# Designing a minibinder for a Chryseobacterium T9SS protein

The target is a T9SS type A sorting domain-containing protein from Chryseobacterium.

Target sequence: MVAKDKFTVFPNPVKSVLYIKPNDVKEYYYQIYNMSGQLVKSGKFENEKTDLSSLISGAYLMRINNSEVLVKIIKE

Starting binder sequence: ESPREIINRLIRELEELIRALRRILRQLRAGEDLREQAERAFLFFEAISRDAREFMRRHPRFDEEKKRRIRFYLAMAKFIVGQIKEALRRRSQ

Folding the sequences together gives this model.
């Protein structure tokens, strides 16, 4: 069984705070990239959440725990 | 989020993606090392394409004019992606 990809982030679109729903107990680190592929934010979900208020409105790709699958998030 | 809001957002995303891809191609041709940025932009193209395909499946007869525009932008983006991949291949020779 491949254990990656057992997480969901919400809400999407997100205004400020993005939540993650874990299927098991572990820490979730992330990187966020803009449409030009540039890293614009990195961090860790704390208490299953992270504050994205610093991002301007737009579409981003989020990588979690070096997953091979990136999630498109919409910041409002 | 209504179908109208979704289709309008997909159009804006594709317009922004096309601009980003064109910039990446120009910079690669000018000699900048943008392989990782290009590969992430390809993943963006895949994500937007997936969302567009899902929209078309869920709303088969909604706003045919905007759907034609989306298909046109997807084709443009795909063409530029091909040019970027060619540029990257030449750099590794």
């Amino acid at each position: 069984m491949v254990a990656k990809d057992k997480f969901t982030v919400f809400p999407n679109p997100v205004k400020s705070v993005l939540y993650i729903k874990p299927n098991d107990v572990k820490e979730y680190y992330y990187q966020i990239y803009n449409m030009s592929g540039q890293l614009v934010k990195s961090g860790k979900f704390e208490n299953e959440k992270t504050d994205l208020s610093s991002l301007i409105s737009g579409a981003y790709l989020m990588r979690i725990n070096n997953s091979e699958v990136l999630v498109k998030i919409i910041k409002e | 989020e209504s179908p109208r809001e979704i289709i309008n957002r997909l159009i804006r995303e594709l317009e922004e993606l096309i601009r980003a891809l064109r910039r990446i191609l120009r910079q690669l041709r000018a000699g900048e090392d943008l392989r990782e940025q290009a590969e992430r932009a390809f993943l963006f193209f895949e994500a937007i394409s997936r969302d567009a395909r899902e929209f078309m499946r869920r709303h088969p007869r909604f706003d045919e004019e905007k759907k034609r525009r989306i298909r046109f932008y997807l084709a443009m983006a795909k063409f530029i992606v091909g040019q970027i991949k060619e540029a990257l291949r030449r750099r590794s020779q």

All structures and binding effects described here are predicted by computation, and none has been measured.

## Round 1: D51→L

The starting design is the first template, the best design so far, on which each change is made. Binder D51, in helix 2, forms a salt bridge with target K72. D51→L replaces its carboxylate with a hydrophobic group.

The variant ranks far worse and is discarded. It can no longer be placed reliably on the target. Leucine cannot balance the charge of a lysine, so the result suggests that this salt bridge helps anchor the binder.

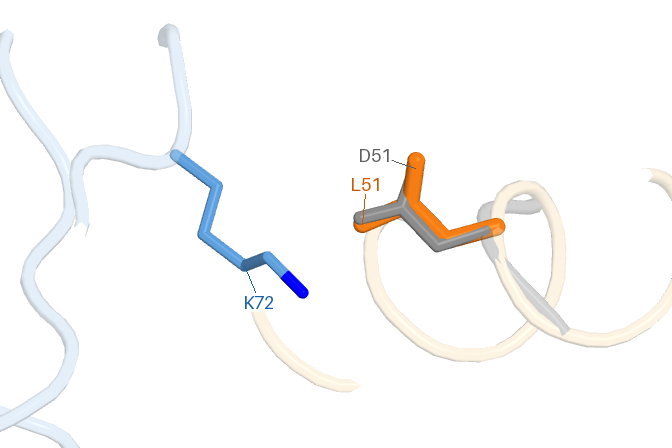
D51→L is laid onto the earlier design's pose near target K72, with the old side chain gray, the new one orange and the target residue blue. These views use one predicted model apiece and draw its polar contacts as dashes; only those that persist from model to model count as bonds in the text.

## Round 2: A41→S

Binder A41, in helix 2, only grazes target M35. A41→S adds a hydroxyl group while keeping the side chain small.

Predicted affinity increases sharply, and the variant becomes the template. S41 still only grazes M35, while binder R40 now lies near the similarly charged target R63. These contacts do not explain the gain.

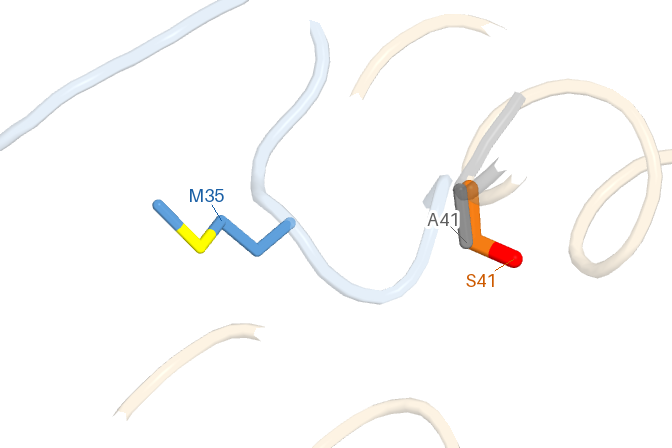
A41→S is shown beside target M35.

## Round 3: A20→W

In helix 1, binder A20 rests against target M35 and S36. A20→W exchanges its methyl group for a large aromatic side chain.

This design ranks far worse, so alanine stays. W20 touches the same residues, and binder Q37 gains a hydrogen bond to the backbone of target S36, but binder R23 loses its hydrogen bond to S36. The bulky ring probably disturbs the fit around this target loop.

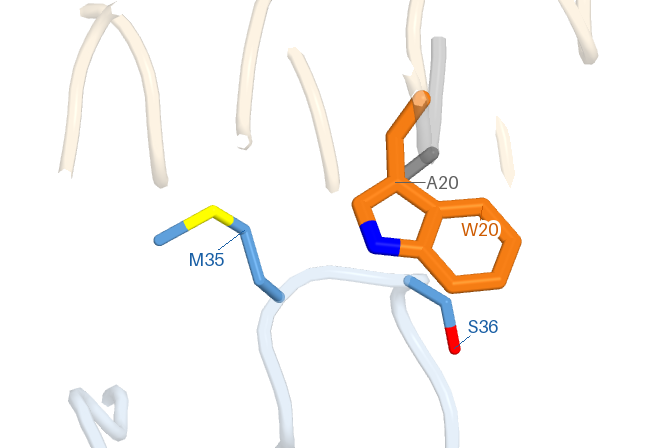
A20→W is shown with target M35 and S36.

## Round 4: R40→I

Binder R40, in helix 2, lies against target Y33 and G37, hydrogen-bonds to the G37 backbone and sits near target R63. R40→I substitutes an uncharged, branched side chain.

The variant ranks better and is adopted as the template. I40 keeps the packing against Y33 and G37 but gives up the hydrogen bond. Contacts also lapse between binder A20 and target S36, and between binder F44 and target K72. Relief of the repulsion from R63, with nonpolar packing preserved, plausibly outweighs these losses.

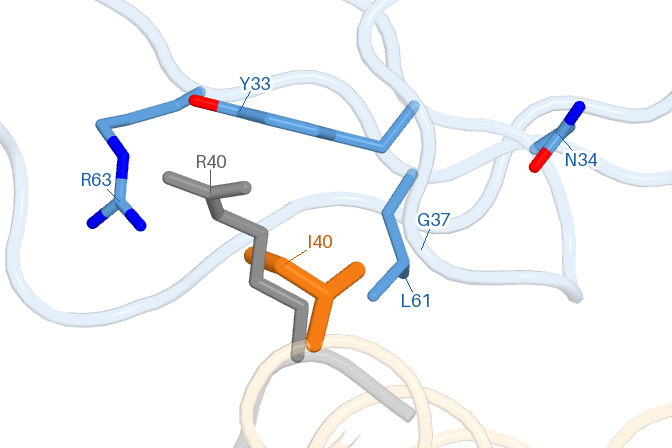
R40→I is shown among target Y33, N34, G37, L61 and R63.

## Round 5: I40→S

Binder I40 now covers target Y33 and G37. I40→S makes this position small and polar.

Predicted affinity decreases steeply, and I40 is retained. The variant has no dependable binding arrangement. Serine also avoids repelling target R63, so removing the charge is apparently insufficient. The site seems to need the nonpolar surface that isoleucine or the stem of arginine supplies.

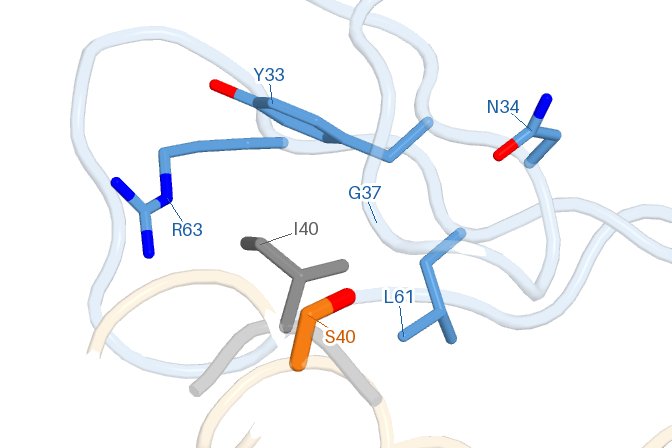
I40→S is shown among target Y33, N34, G37, L61 and R63.

## Round 6: E13→G

Binder E13, in helix 1, contacts target A59 and K72 and forms a salt bridge with the lysine. E13→G removes the side chain.

The result ranks far worse and is set aside. G13 only brushes target M35, and binder R9 loses its contact with target I74. New contacts from binder A20 to target S36 and from binder F44 to target Y33 do not compensate. The lost charge pair is a likely cause, and glycine may also loosen the helix.

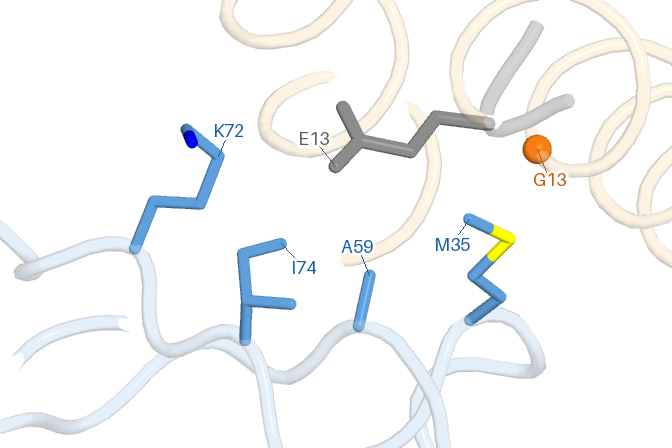
E13→G is shown with target M35, A59, K72 and I74.

## Round 7: I24→L

Binder I24, in helix 1, makes marginal contact with target S36. I24→L moves the branch point of the side chain.

Predicted affinity is essentially unchanged, and the template stands. L24 has no persistent contact with the target, suggesting that the original one contributes little.

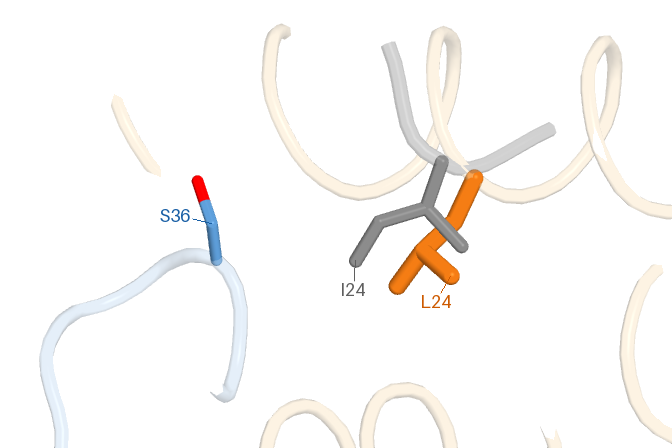
I24→L is shown near target S36.

## Round 8: R9→L, L17→Y, I24→T and F44→V

In binder helix 1, R9 meets target I74, L17 meets target M35, and I24 grazes target S36. In helix 2, F44 lies across target N34, M35, A59, Y60 and L61. This round combines R9→L, L17→Y, I24→T and F44→V.

Together they rank far worse, and none is kept. V44 reaches only L61, while L9, Y17 and T24 merely skim their partners. Binder A20 gains contact with target S36, and binder L43 with target E68. Losing the broad aromatic surface of F44 is a plausible cause, but its effect cannot be separated from the others.

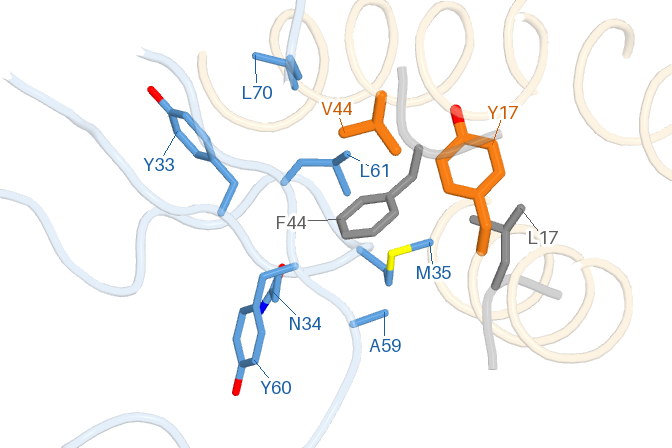
F44→V and L17→Y are shown with target Y33, N34, M35, A59, Y60, L61 and L70.

## Round 9: E5→R, E32→V, R58→E and I84→L

The binder changes are E5→R in helix 1, E32→V in a loop, R58→E in helix 2 and I84→L in helix 3. None of the original residues contacts the target consistently.

Predicted affinity increases, and all four enter the template. R5 forms a salt bridge with target E76, while the other three remain without steady contacts. The new charge pair may explain the gain, although effects of the others on the binder's fold or charge cannot be excluded.

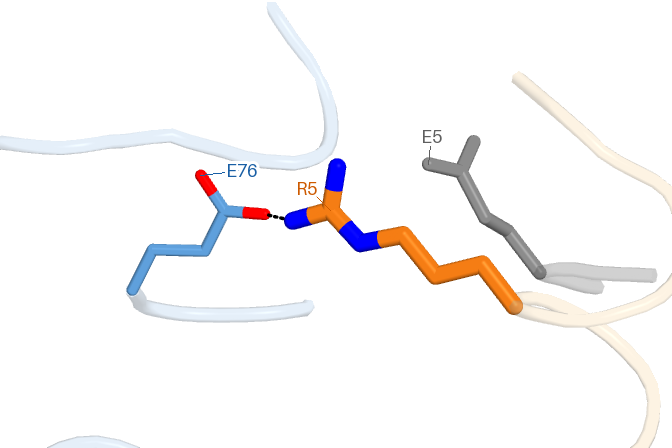
E5→R is shown beside target E76.

## Round 10: R50→A

Binder R50, in helix 2, has no regular partner on the target. R50→A trims it to a methyl group.

The variant ranks about level with the template and is not adopted. A50 likewise finds no partner, so the positive charge here appears dispensable.

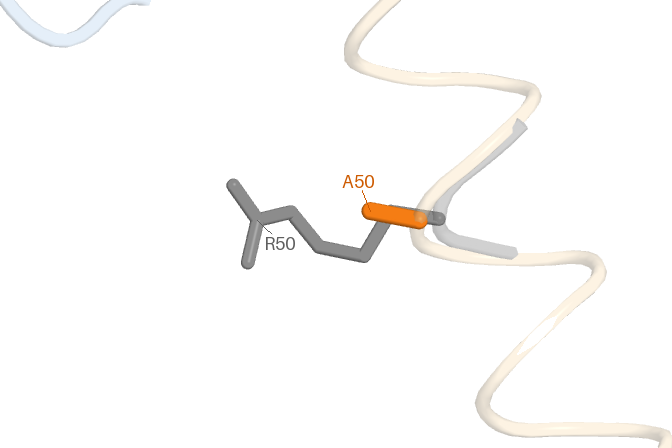
R50→A is shown with no target residue close enough to draw.

## Round 11: R9→K

Binder R9, in helix 1, lies against target I74. R9→K keeps the positive charge but replaces the flat guanidinium group with an amine.

The design ranks worse, so arginine remains. K9 forms a salt bridge with target E76 in place of the I74 contact. Packing against I74 seems to be worth more, perhaps because binder R5 already pairs with E76.

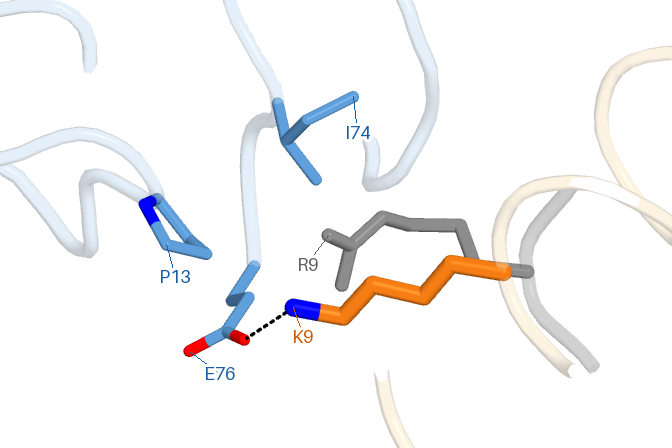
R9→K is shown with target P13, I74 and E76.

## Round 12: E54→D

Binder E54, in helix 2, makes no lasting target contact. E54→D shortens it by one carbon.

Predicted affinity holds about steady, and E54 stays. D54 is also off the interface. Binder R23 loses its hydrogen bond to target S36, which suggests that this loss alone does not account for the large decline in round 3.

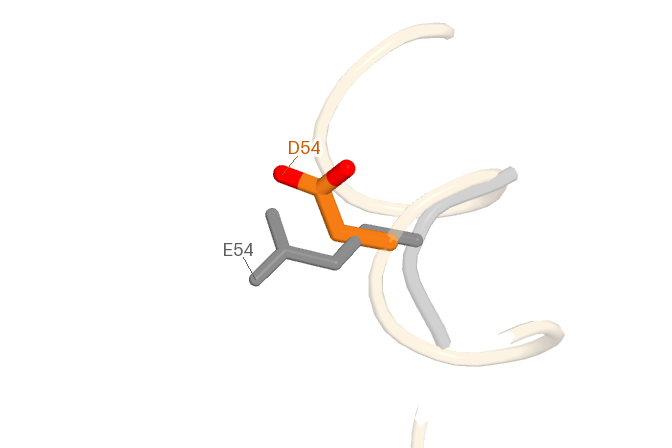
E54→D is shown with no target residue in drawing range.

## Round 13: E36→P

Binder E36, early in helix 2, lightly touches target Y33. E36→P introduces a ring that restricts the backbone.

The ranking hardly moves, and the template is retained. P36 has no sustained target contact. Proline is often tolerated near the start of a helix, which may explain its neutrality here.

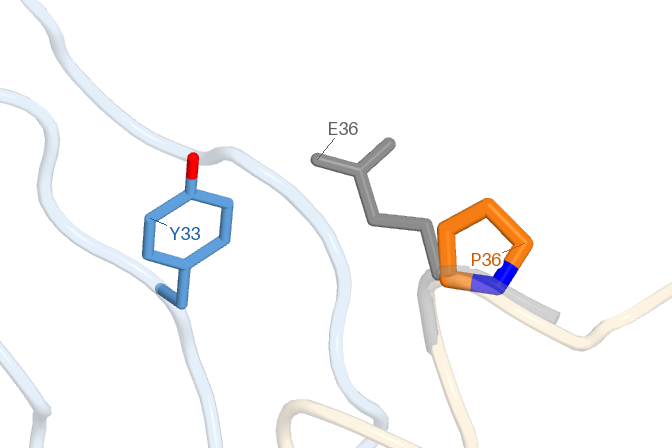
E36→P is shown near target Y33.

## Round 14: E1→K, R5→N, L17→R and I40→L

Binder E1, in the terminal loop, sits near the like charge of target E76, with which binder R5 pairs. Binder L17 contacts target M35, and binder I40 contacts target Y33 and G37. The changes are E1→K, R5→N, L17→R and I40→L.

Predicted affinity decreases greatly, and the set is dropped. No reliable pose emerges. Placing a charge against M35, removing a salt bridge and reshaping position 40 could each contribute, but this round isolates none of them.

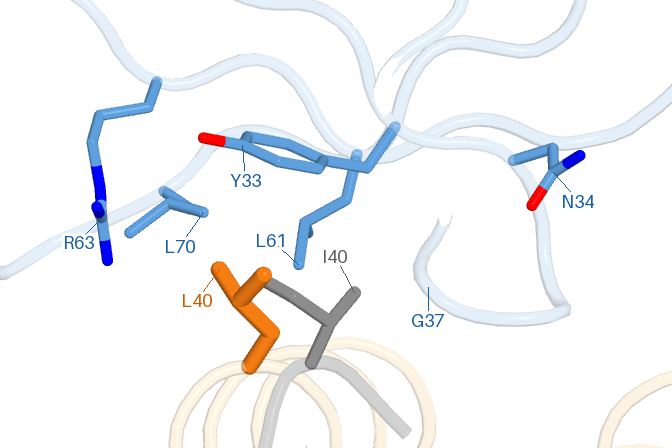
I40→L is shown among target Y33, N34, G37, L61, R63 and L70.

## Round 15: M76→E

Binder M76, in helix 3, has no stable contact with the target. M76→E introduces a negative charge.

The two designs rank about equally, so methionine stays. The new glutamate does not engage the target either, consistent with helix 3 lying outside the interface.

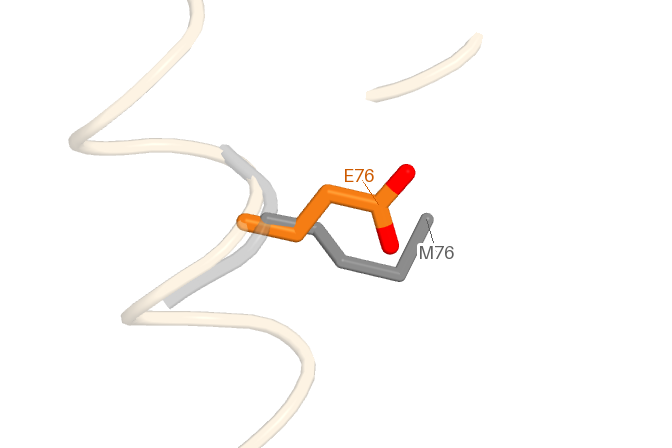
Binder M76→E is shown with no target residue near enough to include.

## Round 16: E1→Q, E16→Y, L43→P and D51→N

Binder E1 lies near target E76, and binder E16, in helix 1, rests against target M35. In binder helix 2, L43 contacts target L70 and D51 pairs with target K72. This round applies E1→Q, E16→Y, L43→P and D51→N.

The combination ranks far worse and is rejected. Its placement on the target is uncertain. A proline within helix 2 may distort the backbone, and asparagine removes the charge facing K72, as leucine does in round 1. Both explanations are reasonable, though neither is tested alone here.

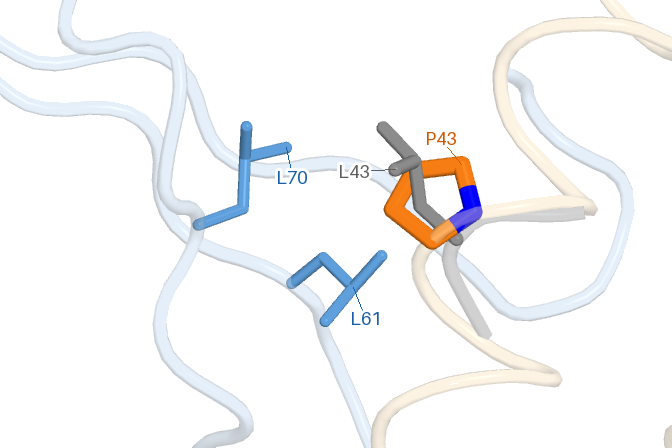
L43→P is laid onto the earlier design's pose beside target L61 and L70.

## Round 17: R4→E

Binder R4, in helix 1, lacks a consistent target contact. R4→E reverses its charge.

There is little difference in predicted affinity, and R4 is kept. E4 also has no steady partner, which probably explains why either charge is tolerated.

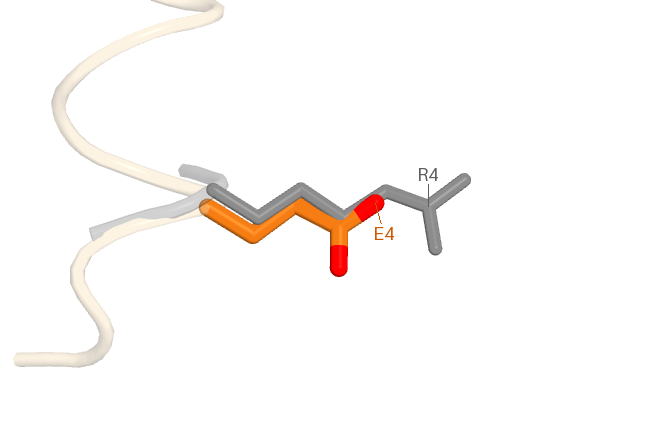
R4→E is shown with no target residue close enough to appear.

## Round 18: E36→D

Binder E36, in helix 2, just reaches target Y33. E36→D retains the charge on a shorter side chain.

The variant ranks about the same, leaving the template unchanged. D36 makes no persistent target contact. As with proline, giving up this glancing contact seems to cost little.

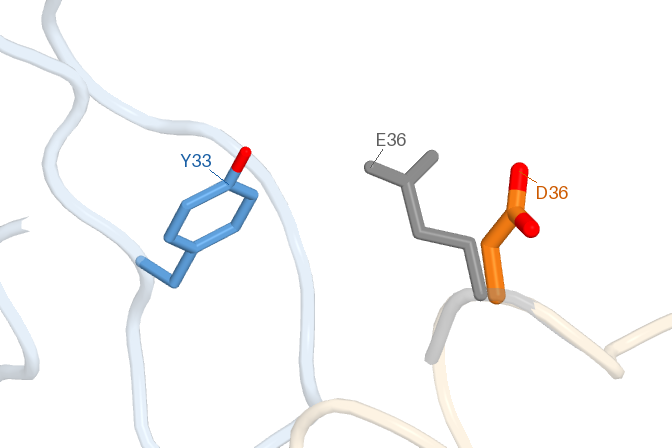
E36→D is shown near target Y33.

## The best design and what the target favors

The best design carries E5→R, E32→V, R40→I, A41→S, R58→E and I84→L. It ranks far better than the starting design, and its interface is predicted with confidence.

Final binder sequence: ESPRRIINRLIRELEELIRALRRILRQLRAGVDLREQAEISFLFFEAISRDAREFMREHPRFDEEKKRRIRFYLAMAKFIVGQLKEALRRRSQ

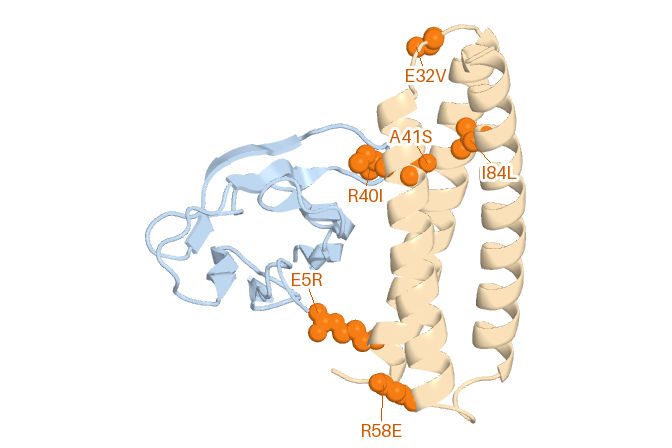
The whole final complex is shown with the target pale blue, the binder pale orange and the side chains that differ from the start as orange spheres.

The predictions favor a largely nonpolar contact surface on binder helices 1 and 2. Aromatic F44 spans target N34, M35 and A59 through L61, while binder E16, L17, A20 and I48 gather around M35 and binder L43 meets target L70. The evidence for keeping L17, L43 and F44 comes from their contacts and from combined changes. Single changes favor isoleucine at binder position 40, against target Y33 and G37, and a small residue at position 20. They also strongly favor serine over alanine at position 41, for reasons the contacts leave open.

Around this surface, the predictions favor acidic binder residues at positions 13 and 51 to pair with target K72, and arginine at position 9 to lie against target I74. Arginine at binder position 5 may add to predicted affinity by pairing with target E76.

The changes to avoid, according to these predictions, are removing either acidic partner of K72, crowding binder position 20, and placing a positive charge or a small polar residue at position 40. Proline within helix 2 and a charge at position 17 are also suspect. The single changes tried at peripheral binder positions 4, 24, 36, 50, 54 and 76 make little predicted difference.